# Nanobody design review: a DUF5666 domain-containing protein

Target, a DUF5666 domain-containing protein from Pseudomonadota: MKQFKTLLTQLLVITSLMLPWATTAALETFEKAGHITSIGYDTFTMRDQKYRISPSAQLKSNDASRNKFSDFKKGDEIYFKGKILNGVFYVDIIFYEKPDLS

Starting binder, a 117-residue nanobody: QVQLVESGGGLVQAGGSLRLSCAASGINLPFFILAWYRQDPGKQRALVARIGLRGGTNYDDSVKGRFTISRDNAKNTVHLQMNSLKPEDTAVYYCNAVNVFDGTEYWGQGTQVTVSS

The site lay on the target's strands, where Tyr79, Phe80, Ile93 and Phe95 sat among the charged Glu31, Lys32, Lys60, Glu77 and Lys81, beside a loop carrying Glu97 and Pro99. All structures and binding outcomes here were computed, and none came from an experiment.

Numbering runs sequentially along each chain, not by an antibody scheme. Each candidate was built on and compared with the template, the best design up to that point.

## CDR1 and CDR2 around target Tyr79

Pro30Leu changed a CDR1 residue that only grazed target Tyr79. Predicted binding rose, and this candidate became the template. Leu30 packed against Tyr79, probably because its longer side chain reached the ring more easily. Binder Arg54 also gained a hydrogen bond to the backbone of target Glu97.

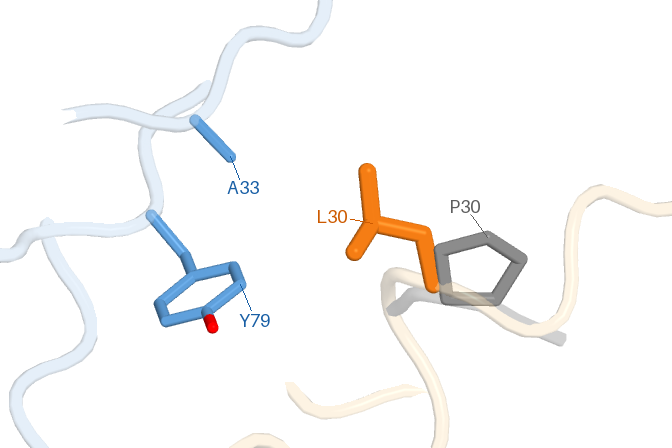
Pro30Leu beside target Ala33 and Tyr79, with the old side chain gray, the new one orange and target residues blue. The close-ups each come from a single predicted structure, whose polar contacts are dashed; only those that persist from model to model count as bonds in the text.

The next candidate combined Phe31His, Leu53Phe and Phe101Tyr. Binder Phe31 had rested on target Glu31, Lys32 and Tyr79. Binder Leu53 had packed on target Tyr79 and Phe95, with a backbone hydrogen bond to Glu97, while binder Phe101 had lain against target Glu31, Tyr79, Phe80, Lys81, Ile93 and Phe95. The candidate was predicted to bind far less tightly and had no reliable pose. Added polarity or bulk may have disturbed the packing, but no one mutation could be blamed.

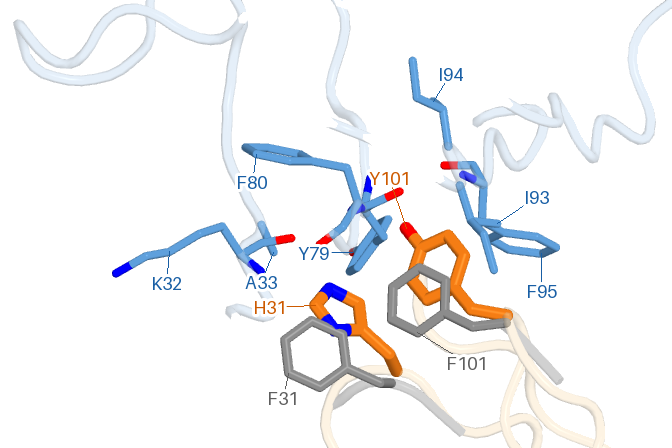
Phe101Tyr and Phe31His, overlaid on the template's pose near target Lys32, Tyr79, Ile93 and Phe95.

Leu53Asn put an amide in place of the leucine lying on target Tyr79 and Phe95. Binding was expected to be much weaker, and no dependable pose emerged. Asparagine is close to leucine in size, so the likely problem was burying a polar group against aromatic rings.

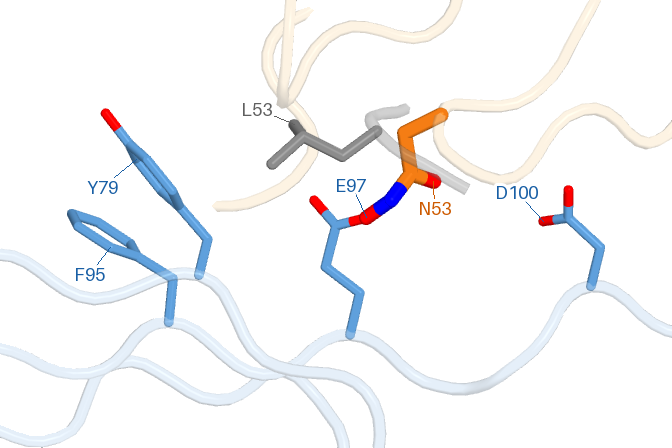
Leu53Asn near target Tyr79, Phe95, Glu97 and Asp100.

Phe32Tyr, Leu53Val and Val100Ile came together. Binder Phe32 had no lasting target contact, Leu53 sat on the same two rings, and CDR3's Val100 touched target Phe95. Modelled binding improved, and all three mutations entered the template. Tyr32 still made no steady contact. Val53 packed on target Tyr79, Phe95 and Glu97, and its backbone now hydrogen-bonded to Tyr79 as well as Glu97. Ile100 reached both Tyr79 and Phe95. The shorter valine may have let CDR2 settle closer while isoleucine filled space, though their contributions were not separated.

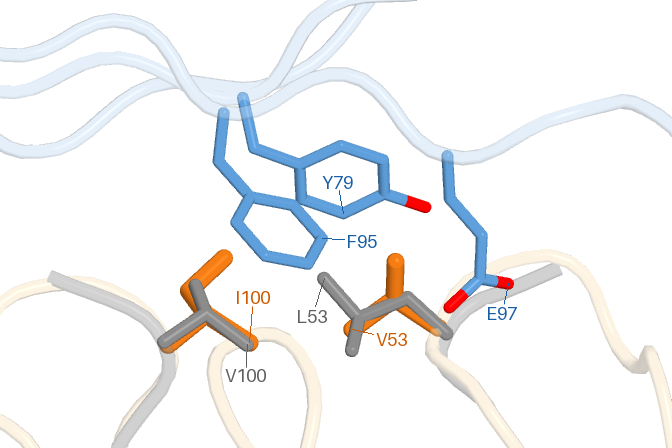
Leu53Val and Val100Ile with target Tyr79, Phe95 and Glu97.

## CDR2 beside the target's Glu97 loop

Gly55Tyr added a ring where the binder had only brushed target Glu97 and Asp100. Predicted engagement was comparable, so the template stayed. Tyr55 touched the same residues just as lightly, suggesting an open position with little to grip.

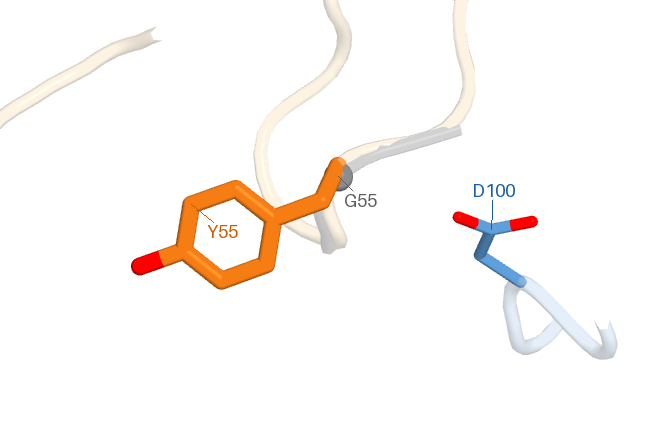
Gly55Tyr near target Asp100.

Gly52Tyr replaced another glycine, this one in faint contact with target Glu97. Computed binding held roughly steady, and the mutation was not kept. Tyr52 did pack on target Glu97 and Leu101, but extra contact at this edge apparently added little.

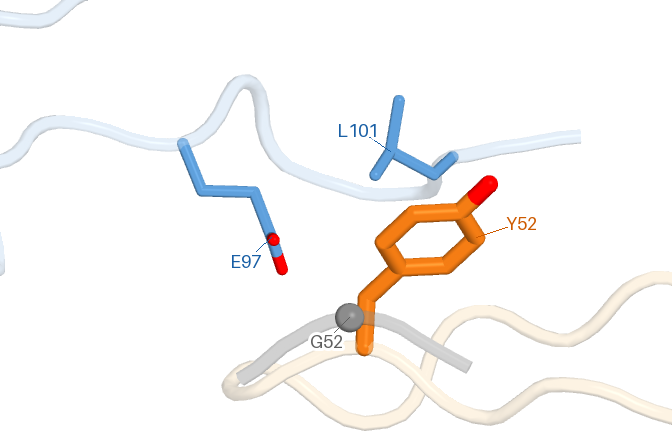
Gly52Tyr with target Glu97 and Leu101.

Val53Lys altered the binder residue that packed on and hydrogen-bonded to target Tyr79 and Glu97. The model favored the template by a wide margin and could not place the candidate confidently. Despite nearby target glutamates, a long charged side chain seemed no better suited than asparagine to this aromatic surface.

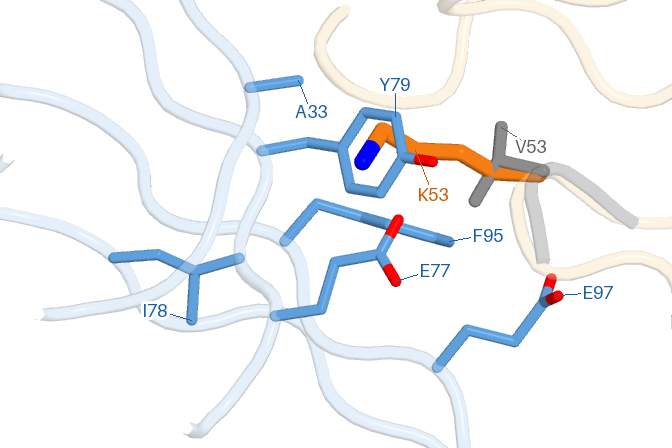
Val53Lys, overlaid on the template's pose near target Glu77, Tyr79, Phe95 and Glu97.

## CDR3 and the neighboring loops

Phe101Tyr, now alone, added a hydroxyl to the binder ring lying among target Tyr79, Phe80, Ile93 and Phe95, at a residue whose backbone hydrogen-bonded to target Lys60. Binding was predicted to weaken greatly, with no credible pose. The hydroxyl probably lacked room or a polar partner. This mutation could by itself have accounted for the earlier triple mutant's result.

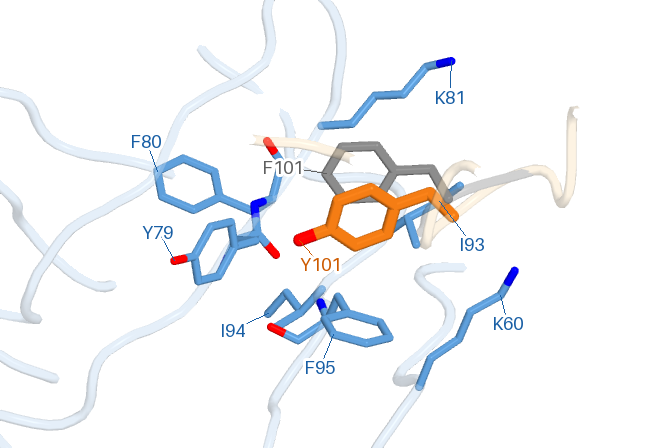
Phe101Tyr, overlaid on the template's pose near target Lys60, Tyr79, Phe80, Ile93 and Phe95.

Leu30Ala, Gly52Ala and Gly56Asn formed one candidate. Binder Leu30 had packed on target Tyr79, Gly52 had skimmed Glu97, and Gly56 had skimmed Glu97 and Asp100. Predicted binding was severely impaired, and the pose was uncertain. Lost leucine packing was a plausible contributor, while simple crowding at position 52 seemed unlikely because tyrosine had fitted there. The cause was not isolated.

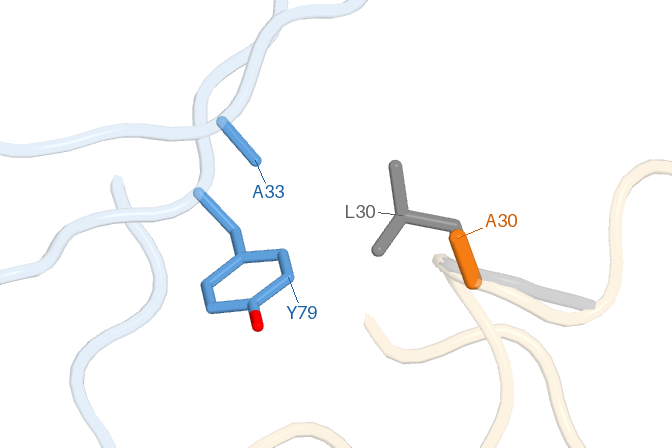
Leu30Ala, overlaid on the template's pose near target Ala33 and Tyr79.

Ile100Glu introduced an acid where the binder covered target Tyr79 and Phe95. Modelled engagement was far below the template's, and no trustworthy pose was found. Valine and isoleucine had both suited this spot, whereas a carboxylate would presumably shed water with little compensation from the rings.

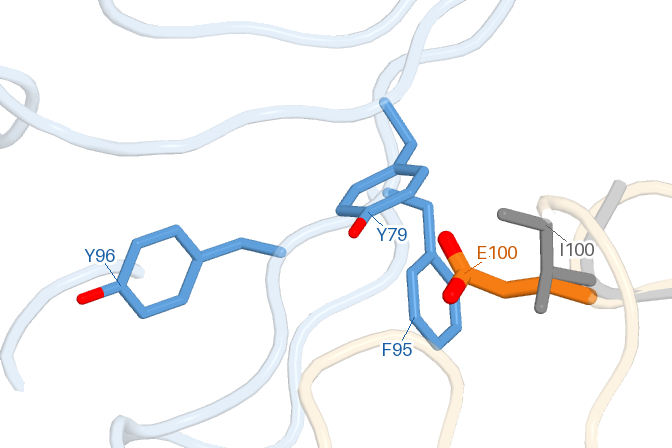
Ile100Glu, overlaid on the template's pose near target Tyr79, Phe95 and Tyr96.

Asp102Thr changed a CDR3 residue that made only glancing contact with target Lys60. Predicted binding dropped sharply. Thr102 had no steady target contact, and so small a contact change did not explain the loss. The aspartate may have attracted the lysine or supported the loop's shape.

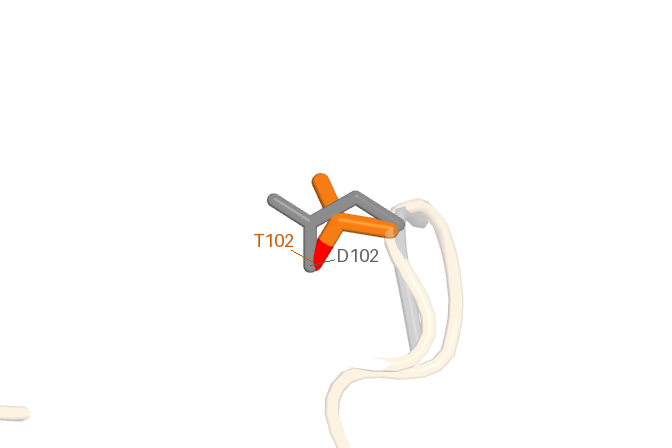
Asp102Thr, with the template overlaid on the candidate's pose and no target residue near enough to draw.

## The charged rim and CDR1

Arg54Glu, Ile100Glu and Asp102Ser were applied together. Binder Arg54 had formed a salt bridge with target Glu77, hydrogen-bonded with Glu97 and packed on Pro99. Binder Ile100 had covered target Tyr79 and Phe95, and Asp102 had grazed Lys60. Much looser binding was predicted, without a reliable pose. An acid at position 54 would be expected to repel Glu77, but Ile100Glu had already caused a large loss alone.

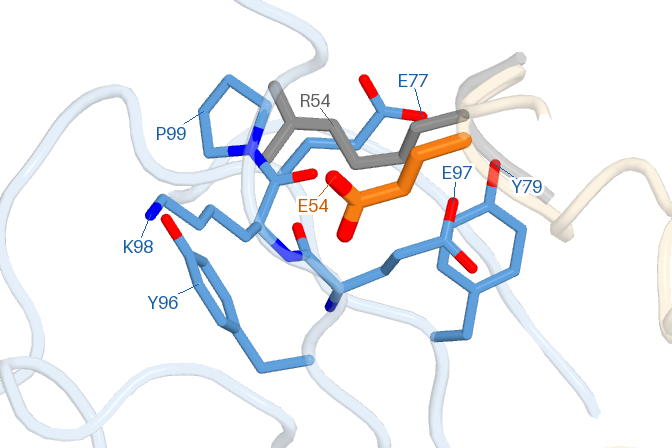
Arg54Glu, overlaid on the template's pose near target Glu77, Tyr79, Glu97 and Pro99.

Phe31Tyr, Arg54His and Phe101Tyr changed the binder ring on target Glu31, Lys32 and Tyr79, the arginine paired with target Glu77, and the ring beside target Ile93. Computed binding was far weaker, and the candidate could not be placed with confidence. Histidine, shorter and mostly neutral, probably could not keep the salt bridge. Since Phe101Tyr was damaging alone, however, little could be learned about the other two.

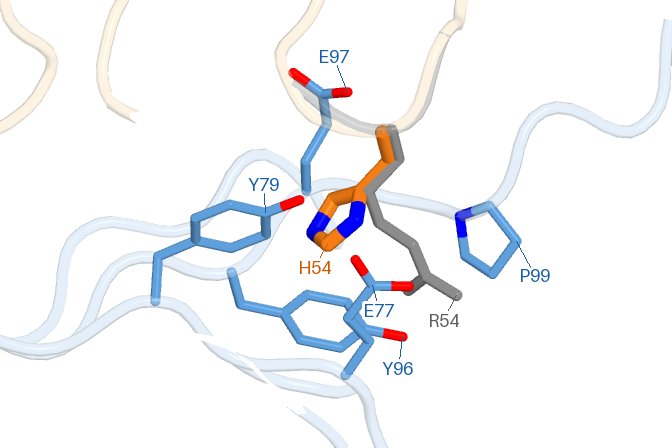
Arg54His, overlaid on the template's pose near target Glu77, Tyr79, Glu97 and Pro99.

Gly56Ser, Asn58Lys and Thr104Val involved binder residues of which only Gly56 touched the target, lightly, at Glu97 and Asp100. Predicted binding was about the same, and the template was retained. Ser56 kept those faint contacts, while Lys58 and Val104 formed no lasting ones, which likely explained the indifference.

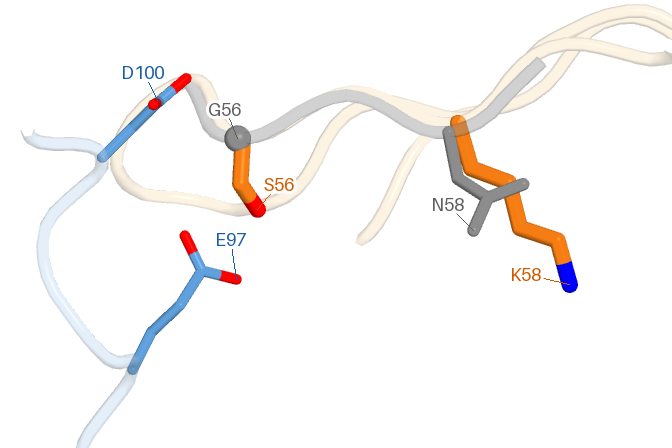
Gly56Ser and Asn58Lys, shown with target Glu97 and Asp100.

Arg54Ile exchanged the binder's salt-bridge partner for target Glu77 for a branched hydrocarbon. Modelled engagement fell steeply, leaving no dependable pose. Isoleucine offers neither charge nor side-chain hydrogen bonds, so nonpolar bulk apparently could not replace arginine between target Glu77 and Glu97.

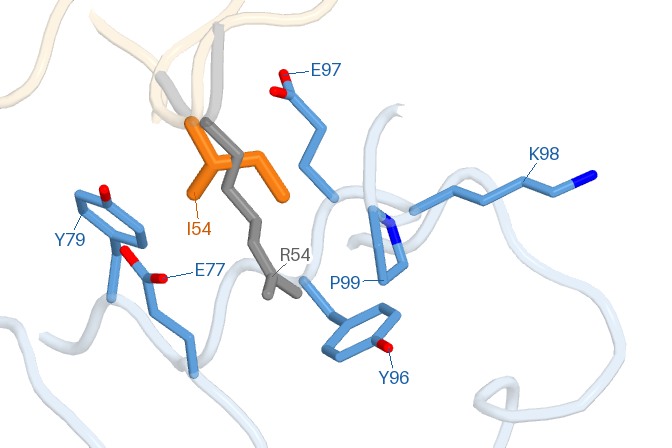
Arg54Ile, overlaid on the template's pose near target Glu77, Tyr79, Glu97 and Pro99.

Phe31Ile, Gly52Gln and Val53Tyr made another candidate. Binder Phe31 had lain on target Glu31, Lys32 and Tyr79, Gly52 had brushed Glu97, and Val53 had fitted against Tyr79, Phe95 and Glu97. Predicted binding fell a long way, and the pose was unresolved. Crowding at position 53 or loss of the flat ring at 31 could each have contributed.

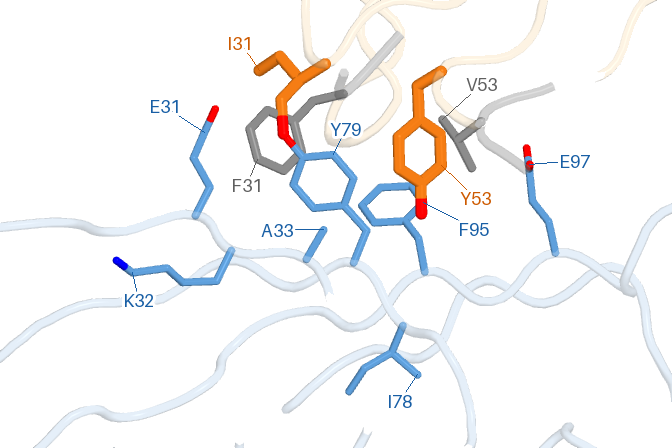
Val53Tyr and Phe31Ile near target Glu31, Lys32, Tyr79, Phe95 and Glu97.

Phe31Arg, on its own, replaced the binder ring resting on target Glu31, Lys32 and Tyr79. Binding was expected to be much poorer, and no convincing pose resulted. Any attraction to target Glu31 was probably outweighed by lost ring packing and the nearby positive charge of Lys32.

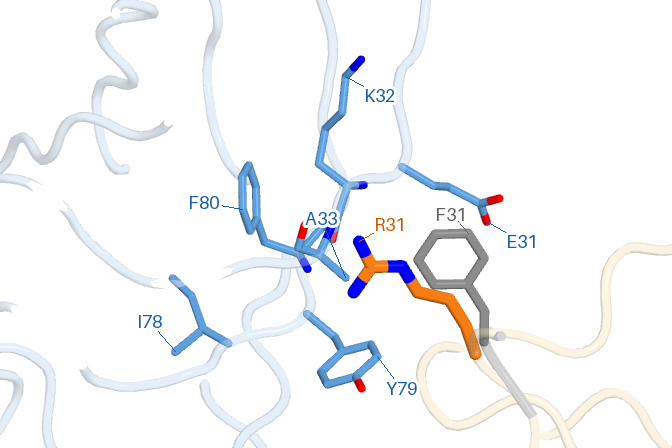
Phe31Arg, overlaid on the template's pose near target Glu31, Lys32, Tyr79 and Phe80.

## The whole interface

The best design carried Pro30Leu, Phe32Tyr, Leu53Val and Val100Ile. It was predicted to bind far better than the starting nanobody, with a confidently modelled interface.

Its sequence: QVQLVESGGGLVQAGGSLRLSCAASGINLLFYILAWYRQDPGKQRALVARIGVRGGTNYDDSVKGRFTISRDNAKNTVHLQMNSLKPEDTAVYYCNAVNIFDGTEYWGQGTQVTVSS

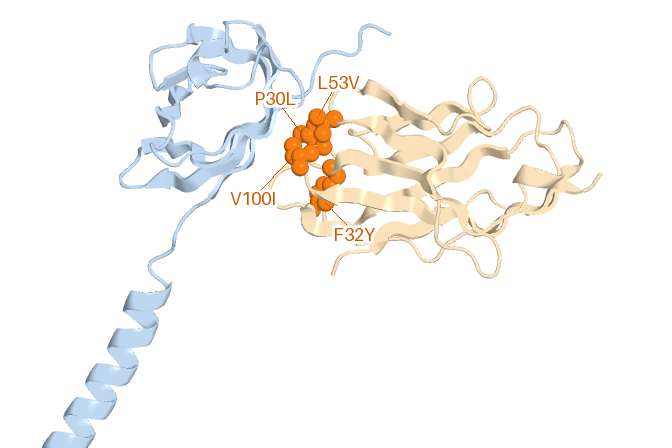
The final complex, with the target pale blue, the binder pale orange and side chains that differ from the start as orange spheres.

## What the target wants

The predictions favored nonpolar side chains gathered around target Tyr79 and Phe95: leucine at binder position 30, compact valine at 53 with its backbone hydrogen bonds, and isoleucine at 100. They also favored phenylalanine at binder position 31, against target Glu31, Lys32 and Tyr79, and at 101, where even an added hydroxyl was costly.

At the rim, the predictions favored binder Arg54 paired with target Glu77, and keeping binder Asp102 despite its slight contact. Binder positions 52, 55, 56, 58 and 104 each accepted a substitution without predicted gain.

The changes to avoid were polar or charged side chains at binder positions 53 and 100, arginine at 31, tyrosine at 101, and loss of Arg54 or Asp102. Aromatic residues at 53 also looked unfavorable, although they were tried only alongside other mutations.